Target, Transfer Agent from Robiginitomaculum sp.: MSTINRPRGETGLCINGKTYALCLTLGALAQIETVLETSSLDDLSARLRQLRAADVLMVLEALLMGGGNPLSEAELQAANIDPAQTASAIAQAFSSAMKDI

Starting antibody Fv, numbered sequentially along each chain: VH: EVQLVESGGGLVQPGRSLRLSCAASGFTFSDDSMHWVRQAPGKGLEWVSGISPEGIFIDYADSVKGRFTISRDNAKNSLYLQMNSLRAEDTALYYCAKESITFGPGYRYEWYWGQGTLVTVSS VL: DIQMTQSPSSLSASVGDRVTITCRASQSIRSNLNWFQHKPGKAPKLLIYGASNLQSGVPSRFSGSGSGTDFTLTISSLQPEDFATYYCQQNPWLIGSTFGQGTKLEIK

Predicted starting complex, target first:
Amino acid sequence: MSTINRPRGETGLCINGKTYALCLTLGALAQIETVLETSSLDDLSARLRQLRAADVLMVLEALLMGGGNPLSEAELQAANIDPAQTASAIAQAFSSAMKDI
Amino acid sequence: EVQLVESGGGLVQPGRSLRLSCAASGFTFSDDSMHWVRQAPGKGLEWVSGISPEGIFIDYADSVKGRFTISRDNAKNSLYLQMNSLRAEDTALYYCAKESITFGPGYRYEWYWGQGTLVTVSS
Amino acid sequence: DIQMTQSPSSLSASVGDRVTITCRASQSIRSNLNWFQHKPGKAPKLLIYGASNLQSGVPSRFSGSGSGTDFTLTISSLQPEDFATYYCQQNPWLIGSTFGQGTKLEIK
């Protein structure tokens, strides 16, 4: 059922056999800024250039909220998610948003 | 003292392969993103590839995508660039660079570069 | 792809001159813009990050301004050690990067 709206900047990620939309909306961006503890958009931009594995689930949670399918960090920790697909989908979500901002 | 020492450059024929290395010391290598940047003779700087601290996020310039592979070994404090299917336009001085951010009080943003290693692709 | 265009490609100036170098992005990059100085035989040196933040240890005669698509590096009173090639660099959200073609600043 999941339809990925690429013009809106959505990307797809398979989680437990279901495809979810990821989108770096303003709300998702604000959540990422909060969880990565950055004080400005310039700080966030720099922080994201050094994103660590420990931060990935928190970023993914925000992007899922932006895509309309929120899952909690606890649900994501329990989920069967391919790390390489996750990294690729996160990168695509940010790349798409860079063109809009 | 931050040090980045590139090696593995040399003269190679078109179509051949070469592997560059960058030995890092004087900082916690696993905390920083790493980059390869090149400069062809008489030309400007061109970003080639980058890799996040734990290697999860990787990107390439379009000119090298599919031919070059960046990797890192955090246990050995080393960055690598595997260059396949080399072309004459890949001739350049290749720099290893680290991108460092320190958050919180005393915020710092820095780029540190090595001396470069010369790659010449010629028949 | 975002293209970074510098002006001028080269510039001759005298010690004491005020120098400006511009950089234009093909799309908005907000303030995600660095300036580097590169001298022959040396590694590039970061001067300005985030469009306007002066790097530690860089003389205060250097300043940066701009946001969006148009950015400027200014040297308020040129010194002999400032003759070099200057590059702008765009840093997108994640790991990628793009350099401008450079501006060579030569002694007149």
């Amino acid at each position: 059922m999941s339809t990925i709206n690429r013009p809106r900047g959505e990307t797809g990620l398979c989680i437990n056999g279901k495809t979810y939309a990821l989108c770096l909306t303003l709300g998702a961006l604000a959540q990422i800024e909060t969880v990565l503890e950055t004080s400005s958009l310039d700080d966030l931009s720099a922080r994201l250039r050094q994103l660590r594995a420990a931060d990935v689930l928190m970023v993914l949670e925000a992007l899922l909220m932006g895509g309309g399918n929120p899952l909690s960090e606890a649900e994501l920790q329990a989920a069967n998610i391919d790390p390489a697909q996750t990294a690729s989908a996160i990168a695509q979500a940010f790349s798409s948003a860079m063109k809009d901002i | 003292e931050v040090q980045l020492v590139e090696s593995g450059g040399g003269l190679v024929q078109p179509g051949r392969s070469l592997r560059l290395s960058c030995a890092a010391s004087g900082f916690t290598f696993s905390d920083d993103s790493m980059h390869w940047v090149r400069q062809a003779p008489g030309k400007g700087l061109e970003w080639v590839s980058g890799i996040s601290p734990e290697g999860i996020f990787i990107d390439y310039a379009d000119s090298v995508k599919g031919r070059f592979t960046i990797s890192r070994d955090n246990a050995k404090n080393s960055l690598y660039l595997q260059m396949n299917s080399l072309r004459a336009e890949d001739t350049a001085l290749y720099y290893c660079a680290k991108e460092s951010i320190t958050f919180g009080p005393g915020y710092r943003y820095e780029w540190y570069w090595g001396q470069g290693t010369l790659v010449t692709v010629s028949s | 792809d975002i293209q970074m265009t510098q002006s001028p490609s080269s510039l001759s100036a005298s010690v004491g001159d005020r120098v400006t170098i511009t950089c234009r992005a093909s799309q908005s990059i907000r303030s995600n813009l660095n300036w580097f100085q590169h001298k022959p035989g040396k590694a590039p040196k970061l001067l300005i990050y985030g469009a306007s933040n002066l790097q530690s240890g860089v003389p205060s005669r250097f300043s940066g301004s701009g946001s969006g698509t148009d950015f400027t590096l200014t040297i308020s009173s040129l010194q002999p050690e400032d003759f070099a090639t200057y590059y702008c660099q765009q840093n997108p959200w994640l790991i990628g990067s793009t350099f401008g073609q450079g501006t060579k600043l030569e002694i007149k």

The target site comprised a helical stretch from Leu41 to Arg49, a loop from Gln50 to Arg52, and further helical surface at Ala53, Val56 and between Pro83 and Met98. Every structure and effect on binding described here was computed, not measured. Each design was built from, and compared with, the best so far, called the incumbent.

## Design 1

Heavy-chain Glu99 to Asp shortened a residue that formed a salt bridge with target Arg49. Light-chain Leu94 to Gln replaced a leucine nestled among target Leu48, Ile90, Ala91 and Phe94.

Predicted binding was greatly reduced, and no reliable pose emerged. Aspartate may have fallen short of the arginine, or glutamine may have been too polar for the hydrophobic patch.

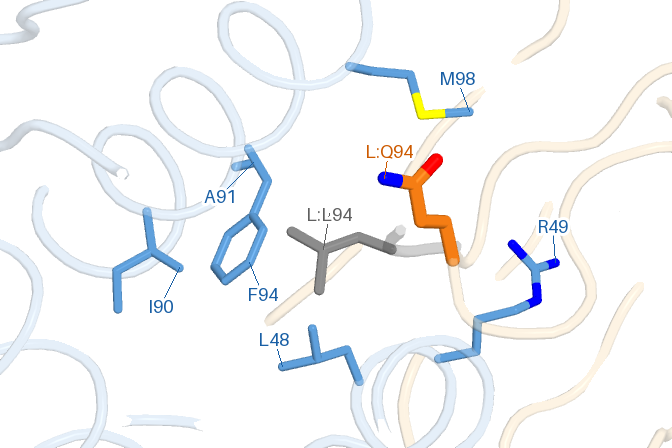
Light-chain Leu94 to Gln, overlaid on the earlier pose near target Leu48, Ile90 and Phe94, with the old side chain gray, the new one orange and the target blue. Only one of the repeated predictions is pictured each time, with dashes for its possible hydrogen bonds; only those that persist from model to model count as bonds in the text.

## Design 2

Heavy-chain Glu54 to Gln and Phe57 to Tyr altered CDR-H2. The glutamate had lain against target Arg52 and Ala53, and the phenylalanine against target Leu51, Ala87 and Ile90.

Predicted affinity was far lower, with the binding mode uncertain. Losing a negative charge beside arginine and pushing a hydroxyl into nonpolar surroundings were both plausible costs.

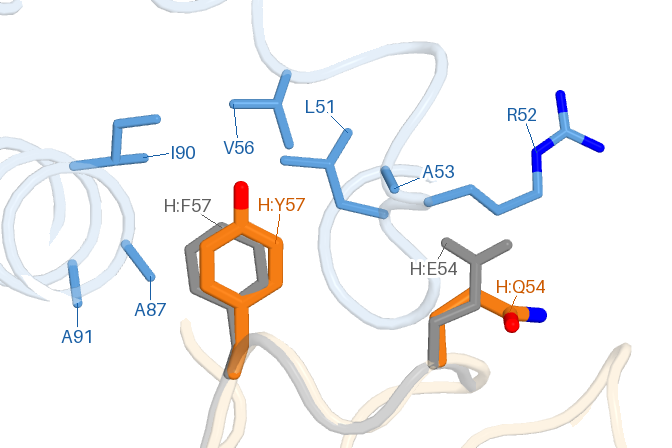
Heavy-chain Glu54 to Gln and Phe57 to Tyr, overlaid on the earlier pose near target Leu51, Arg52 and Ile90.

## Design 3

Heavy-chain Ser100 to Gly removed a side chain that only grazed target Gln50.

The substitution was expected to hurt severely, and the antibody could not be placed with confidence. So faint a contact did not explain this, though glycine may have loosened CDR-H3.

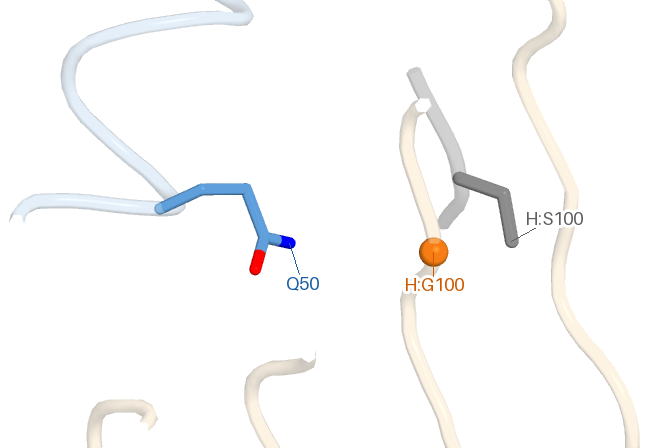
Heavy-chain Ser100 to Gly beside target Gln50.

## Design 4

Light-chain Asn32 to Leu replaced a hydrogen-bonding partner of target Ser45.

Predicted binding was improved, making this the incumbent. The leucine rested against target Met98, while light-chain Trp93 lost contact with target Ile101. Nonpolar contact with methionine was apparently worth more than the hydrogen bond, which water can also supply.

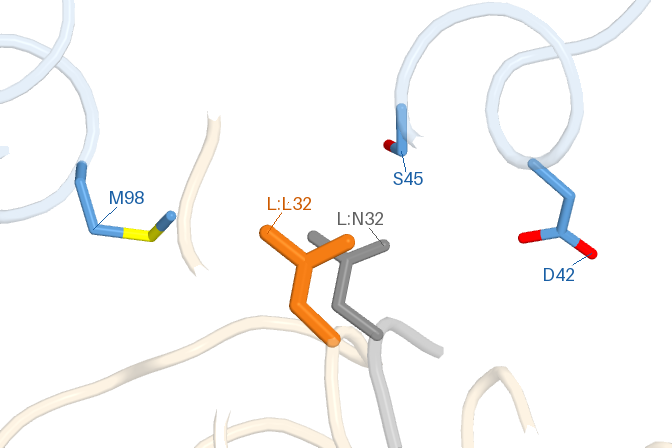
Light-chain Asn32 to Leu near target Ser45 and Met98.

## Design 5

Three heavy-chain substitutions came together: Ile56 to Gly, Phe103 to Tyr and Tyr107 to Phe. The isoleucine had touched target Ala53, the phenylalanine target Arg47, and the tyrosine, lightly, target Asp43 and Ala46.

Predicted affinity was much lower, and no trustworthy complex resulted. Glycine may have cost CDR-H2 packing and rigidity, but the ring changes could also have contributed.

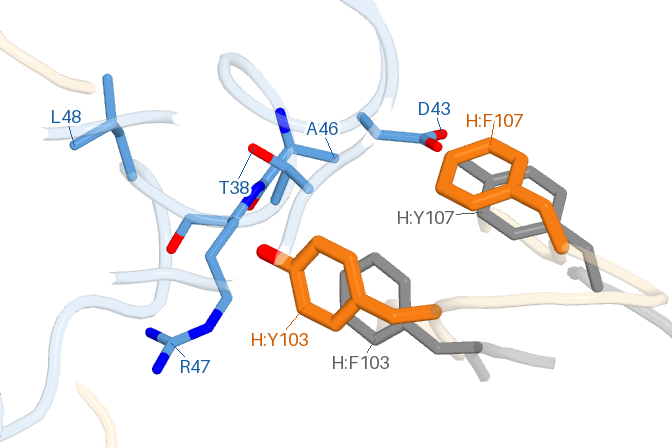
Heavy-chain Phe103 to Tyr and Tyr107 to Phe, overlaid on the earlier pose near target Asp43, Ala46 and Arg47.

## Design 6

Light-chain Gly96 to Asp added a side chain where the backbone hydrogen-bonded to target Arg49.

Predicted binding was sharply reduced. That bond survived, but no salt bridge joined it. Despite new contacts elsewhere, heavy-chain Glu54 lost its salt bridge to target Arg52, and light-chain Leu32 left target Met98. The loop probably needed glycine's small size or backbone freedom.

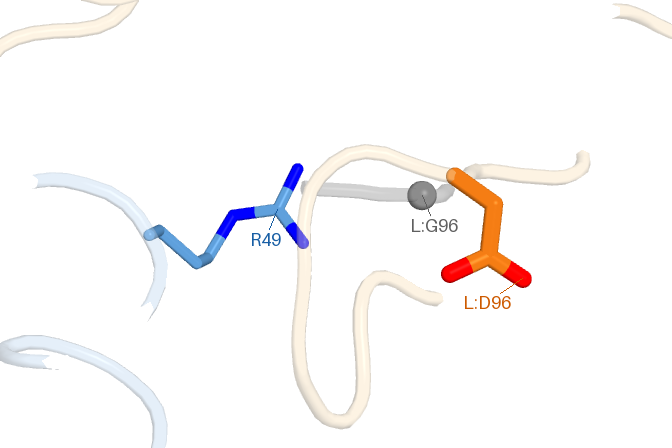
Light-chain Gly96 to Asp beside target Arg49.

## Design 7

Heavy-chain Ser33 to Asp changed a residue hydrogen-bonded to the backbone of target Arg49.

This was expected to hurt badly, and it left the pose unresolved. A hydroxyl can donate a hydrogen bond to a backbone carbonyl and a carboxylate cannot, which may explain the loss.

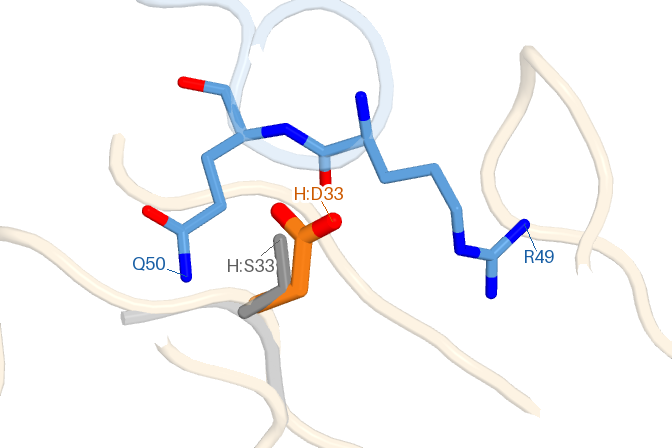
Heavy-chain Ser33 to Asp, overlaid on the earlier pose near target Arg49 and Gln50.

## Design 8

Heavy-chain Glu54 to Ile, Phe57 to Trp and Phe103 to Leu were combined. The glutamate had been salt-bridged to target Arg52. The first ring had met target Leu51, Ala87 and Ile90, and the second target Arg47.

Predicted affinity was far lower, with no dependable binding mode. As in design 2, the acid and the CDR-H2 phenylalanine changed together, so lost charge could not be distinguished from poor fit.

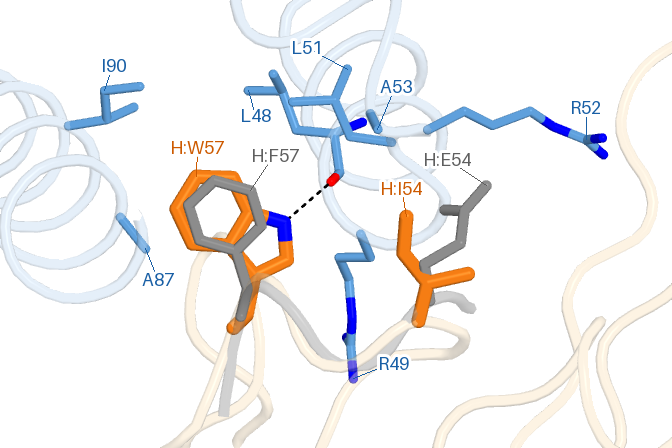
Heavy-chain Glu54 to Ile and Phe57 to Trp near target Leu51, Arg52 and Ile90.

## Design 9

Heavy-chain Ser30 to His changed a residue that brushed target Arg52, while heavy-chain Phe103 to His replaced the ring against target Arg47.

Predicted affinity was higher, and both histidines were carried forward. Heavy-chain His30 remained marginal, but heavy-chain His103 kept the arginine contact and hydrogen-bonded to target Asp43. Light-chain Ile29 also reached target Met98. A compact polar ring plausibly suited this charged edge, although neither substitution was tested alone.

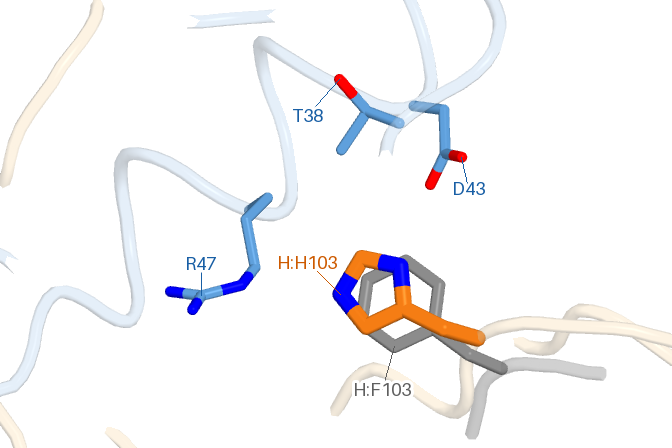
Heavy-chain Phe103 to His near target Asp43 and Arg47.

## Design 10

The heavy chain received Asp31 to Val, Ile56 to Leu and Phe57 to Leu. The aspartate had been salt-bridged to target Arg52, the isoleucine had touched target Ala53 and Val56, and the phenylalanine target Leu51, Val56, Ala87 and Ile90.

Predicted binding was reduced. The valine merely skimmed target Gln50, heavy-chain Leu56 shifted toward target Arg52 and Pro83, and heavy-chain Leu57 kept only target Leu51 and Ala87. The missing salt bridge and thinner hydrophobic cover were likely contributors.

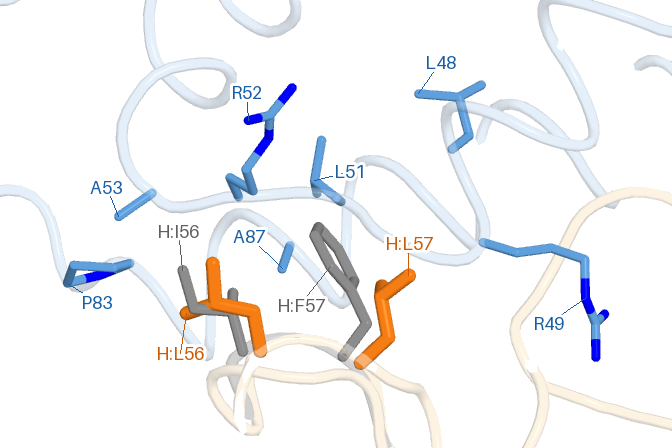
Heavy-chain Ile56 to Leu and Phe57 to Leu near target Leu51, Ala53, Pro83 and Ala87.

## Design 11

Light-chain Arg30 to Tyr was paired with light-chain Trp93 to Val. The arginine had touched target Met98 and hydrogen-bonded to the backbone of target Ala97. The tryptophan had spanned target Leu24, Ser45, Leu48, Phe94 and Met98.

Predicted affinity was lower. The tyrosine lay along target Ser95, Met98 and Lys99, but the valine reached only target Leu48 and Phe94, suggesting it was too small.

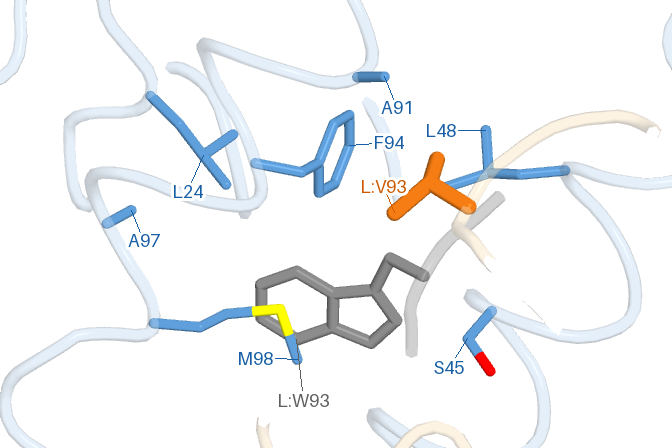
Light-chain Trp93 to Val near target Leu48, Phe94 and Met98.

## Design 12

Light-chain Trp93 to Val was made alone, removing the same broad contact and a hydrogen bond to target Ser45.

Predicted binding was again reduced. Valine kept the same partners as before, and light-chain Ile29 and Pro92 lost target Met98. This substitution was thus sufficient for a loss, probably because it left the hydrophobic surface underfilled.

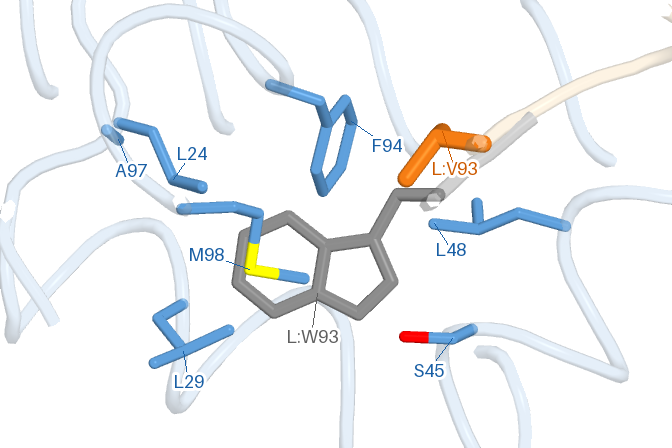
Light-chain Trp93 to Val near target Leu24, Ser45, Leu48 and Phe94.

## Design 13

Light-chain Asn91 to Lys replaced a hydrogen-bonding partner of target Arg49. Light-chain Leu94 to Phe enlarged a residue touching target Leu51, Ile90, Ala91 and Phe94.

The pair was expected to hurt. Lysine gained a salt bridge to target Asp42 but lost the hydrogen bond, and phenylalanine occupied much the same patch as leucine. Heavy-chain Phe57 lost target Ile90, and heavy-chain His103 its bond to target Asp43. Positive charge beside arginine, or crowding by the ring, may have been responsible.

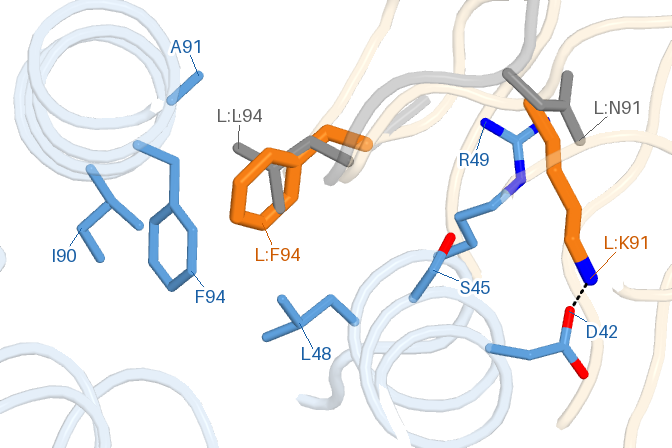
Light-chain Asn91 to Lys and Leu94 to Phe near target Asp42, Arg49, Ile90 and Phe94.

## Design 14

Heavy-chain Glu110 to Lys and light-chain Ser31 to Lys, both at positions without steady target contact, accompanied light-chain Arg30 to Tyr. The arginine had engaged target Ala97 and Met98.

Predicted binding was improved, and all three entered the incumbent. The tyrosine lay against target Leu41 and Met98, while neither lysine made lasting contact. Light-chain Trp93 gained target Ala91 and a hydrogen bond to target Ser95, though heavy-chain Phe57 lost target Leu51 and Ile90. Aromatic packing may have helped, as may added positive charge acting at a distance. Design 11 had also carried this tyrosine, but there the missing tryptophan could have masked any benefit.

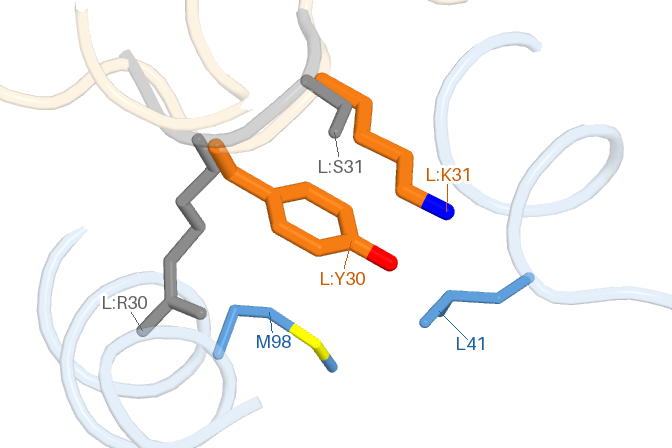
Light-chain Arg30 to Tyr and Ser31 to Lys near target Leu41 and Met98, with the old binder overlaid on the new pose.

## Design 15

Heavy-chain Ile56 to Thr altered a residue resting against target Ala53.

Predicted binding was essentially unchanged, so the incumbent stayed. Threonine only skirted target Ala53, Val56 and Pro83, and heavy-chain Asp31 lost its salt bridge to target Arg52. Neither that bridge nor a fully nonpolar side chain here seemed essential.

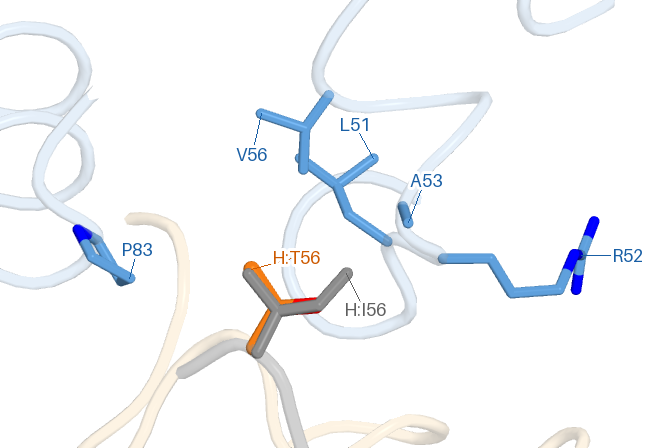
Heavy-chain Ile56 to Thr near target Ala53, Val56 and Pro83.

## What the predictions favored

Design 14 was best overall, with a confidently modelled interface and far higher predicted affinity than the start. It carried heavy-chain His30, His103 and Lys110, and light-chain Tyr30, Lys31 and Leu32.

Final sequence: VH: EVQLVESGGGLVQPGRSLRLSCAASGFTFHDDSMHWVRQAPGKGLEWVSGISPEGIFIDYADSVKGRFTISRDNAKNSLYLQMNSLRAEDTALYYCAKESITHGPGYRYKWYWGQGTLVTVSS VL: DIQMTQSPSSLSASVGDRVTITCRASQSIYKLLNWFQHKPGKAPKLLIYGASNLQSGVPSRFSGSGSGTDFTLTISSLQPEDFATYYCQQNPWLIGSTFGQGTKLEIK

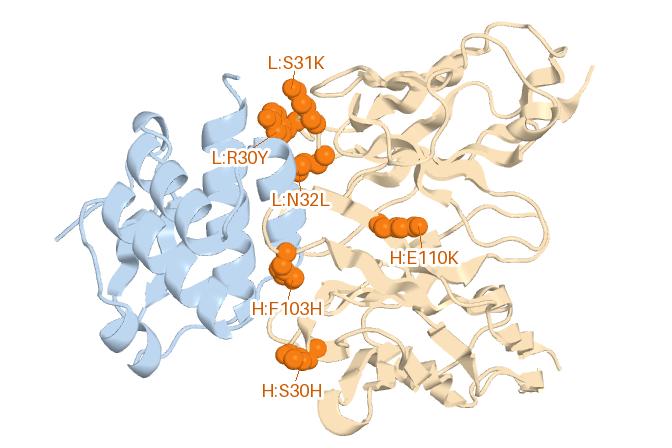
The final complex, with the target pale blue, the binder pale orange and the substituted side chains as orange spheres.

The predictions favored keeping the network around target Arg49: a salt bridge from heavy-chain Glu99, a hydroxyl at heavy-chain Ser33, and backbone hydrogen bonds from light-chain Pro92 and Gly96. Adding aspartate at that serine or glycine was strongly disfavored, as was glycine at heavy-chain position 100.

The hydrophobic face around target Leu48, Ile90 and Phe94 called for a large aromatic at light-chain position 93, with leucine at 94 and phenylalanine at heavy-chain 57. Designs that shrank the tryptophan, or replaced either of the other two or the heavy-chain Glu54 acid beside target Arg52, all fared worse, though only the tryptophan was tested alone.

The gains came at the edges, with light-chain Leu32 and Tyr30 near target Met98 and heavy-chain His103 near target Asp43. Only the leucine's benefit was isolated, and neither it nor the histidine remained a clear contact in the final model. Overall, the predictions favored an undisturbed center with side chains matched to the rim.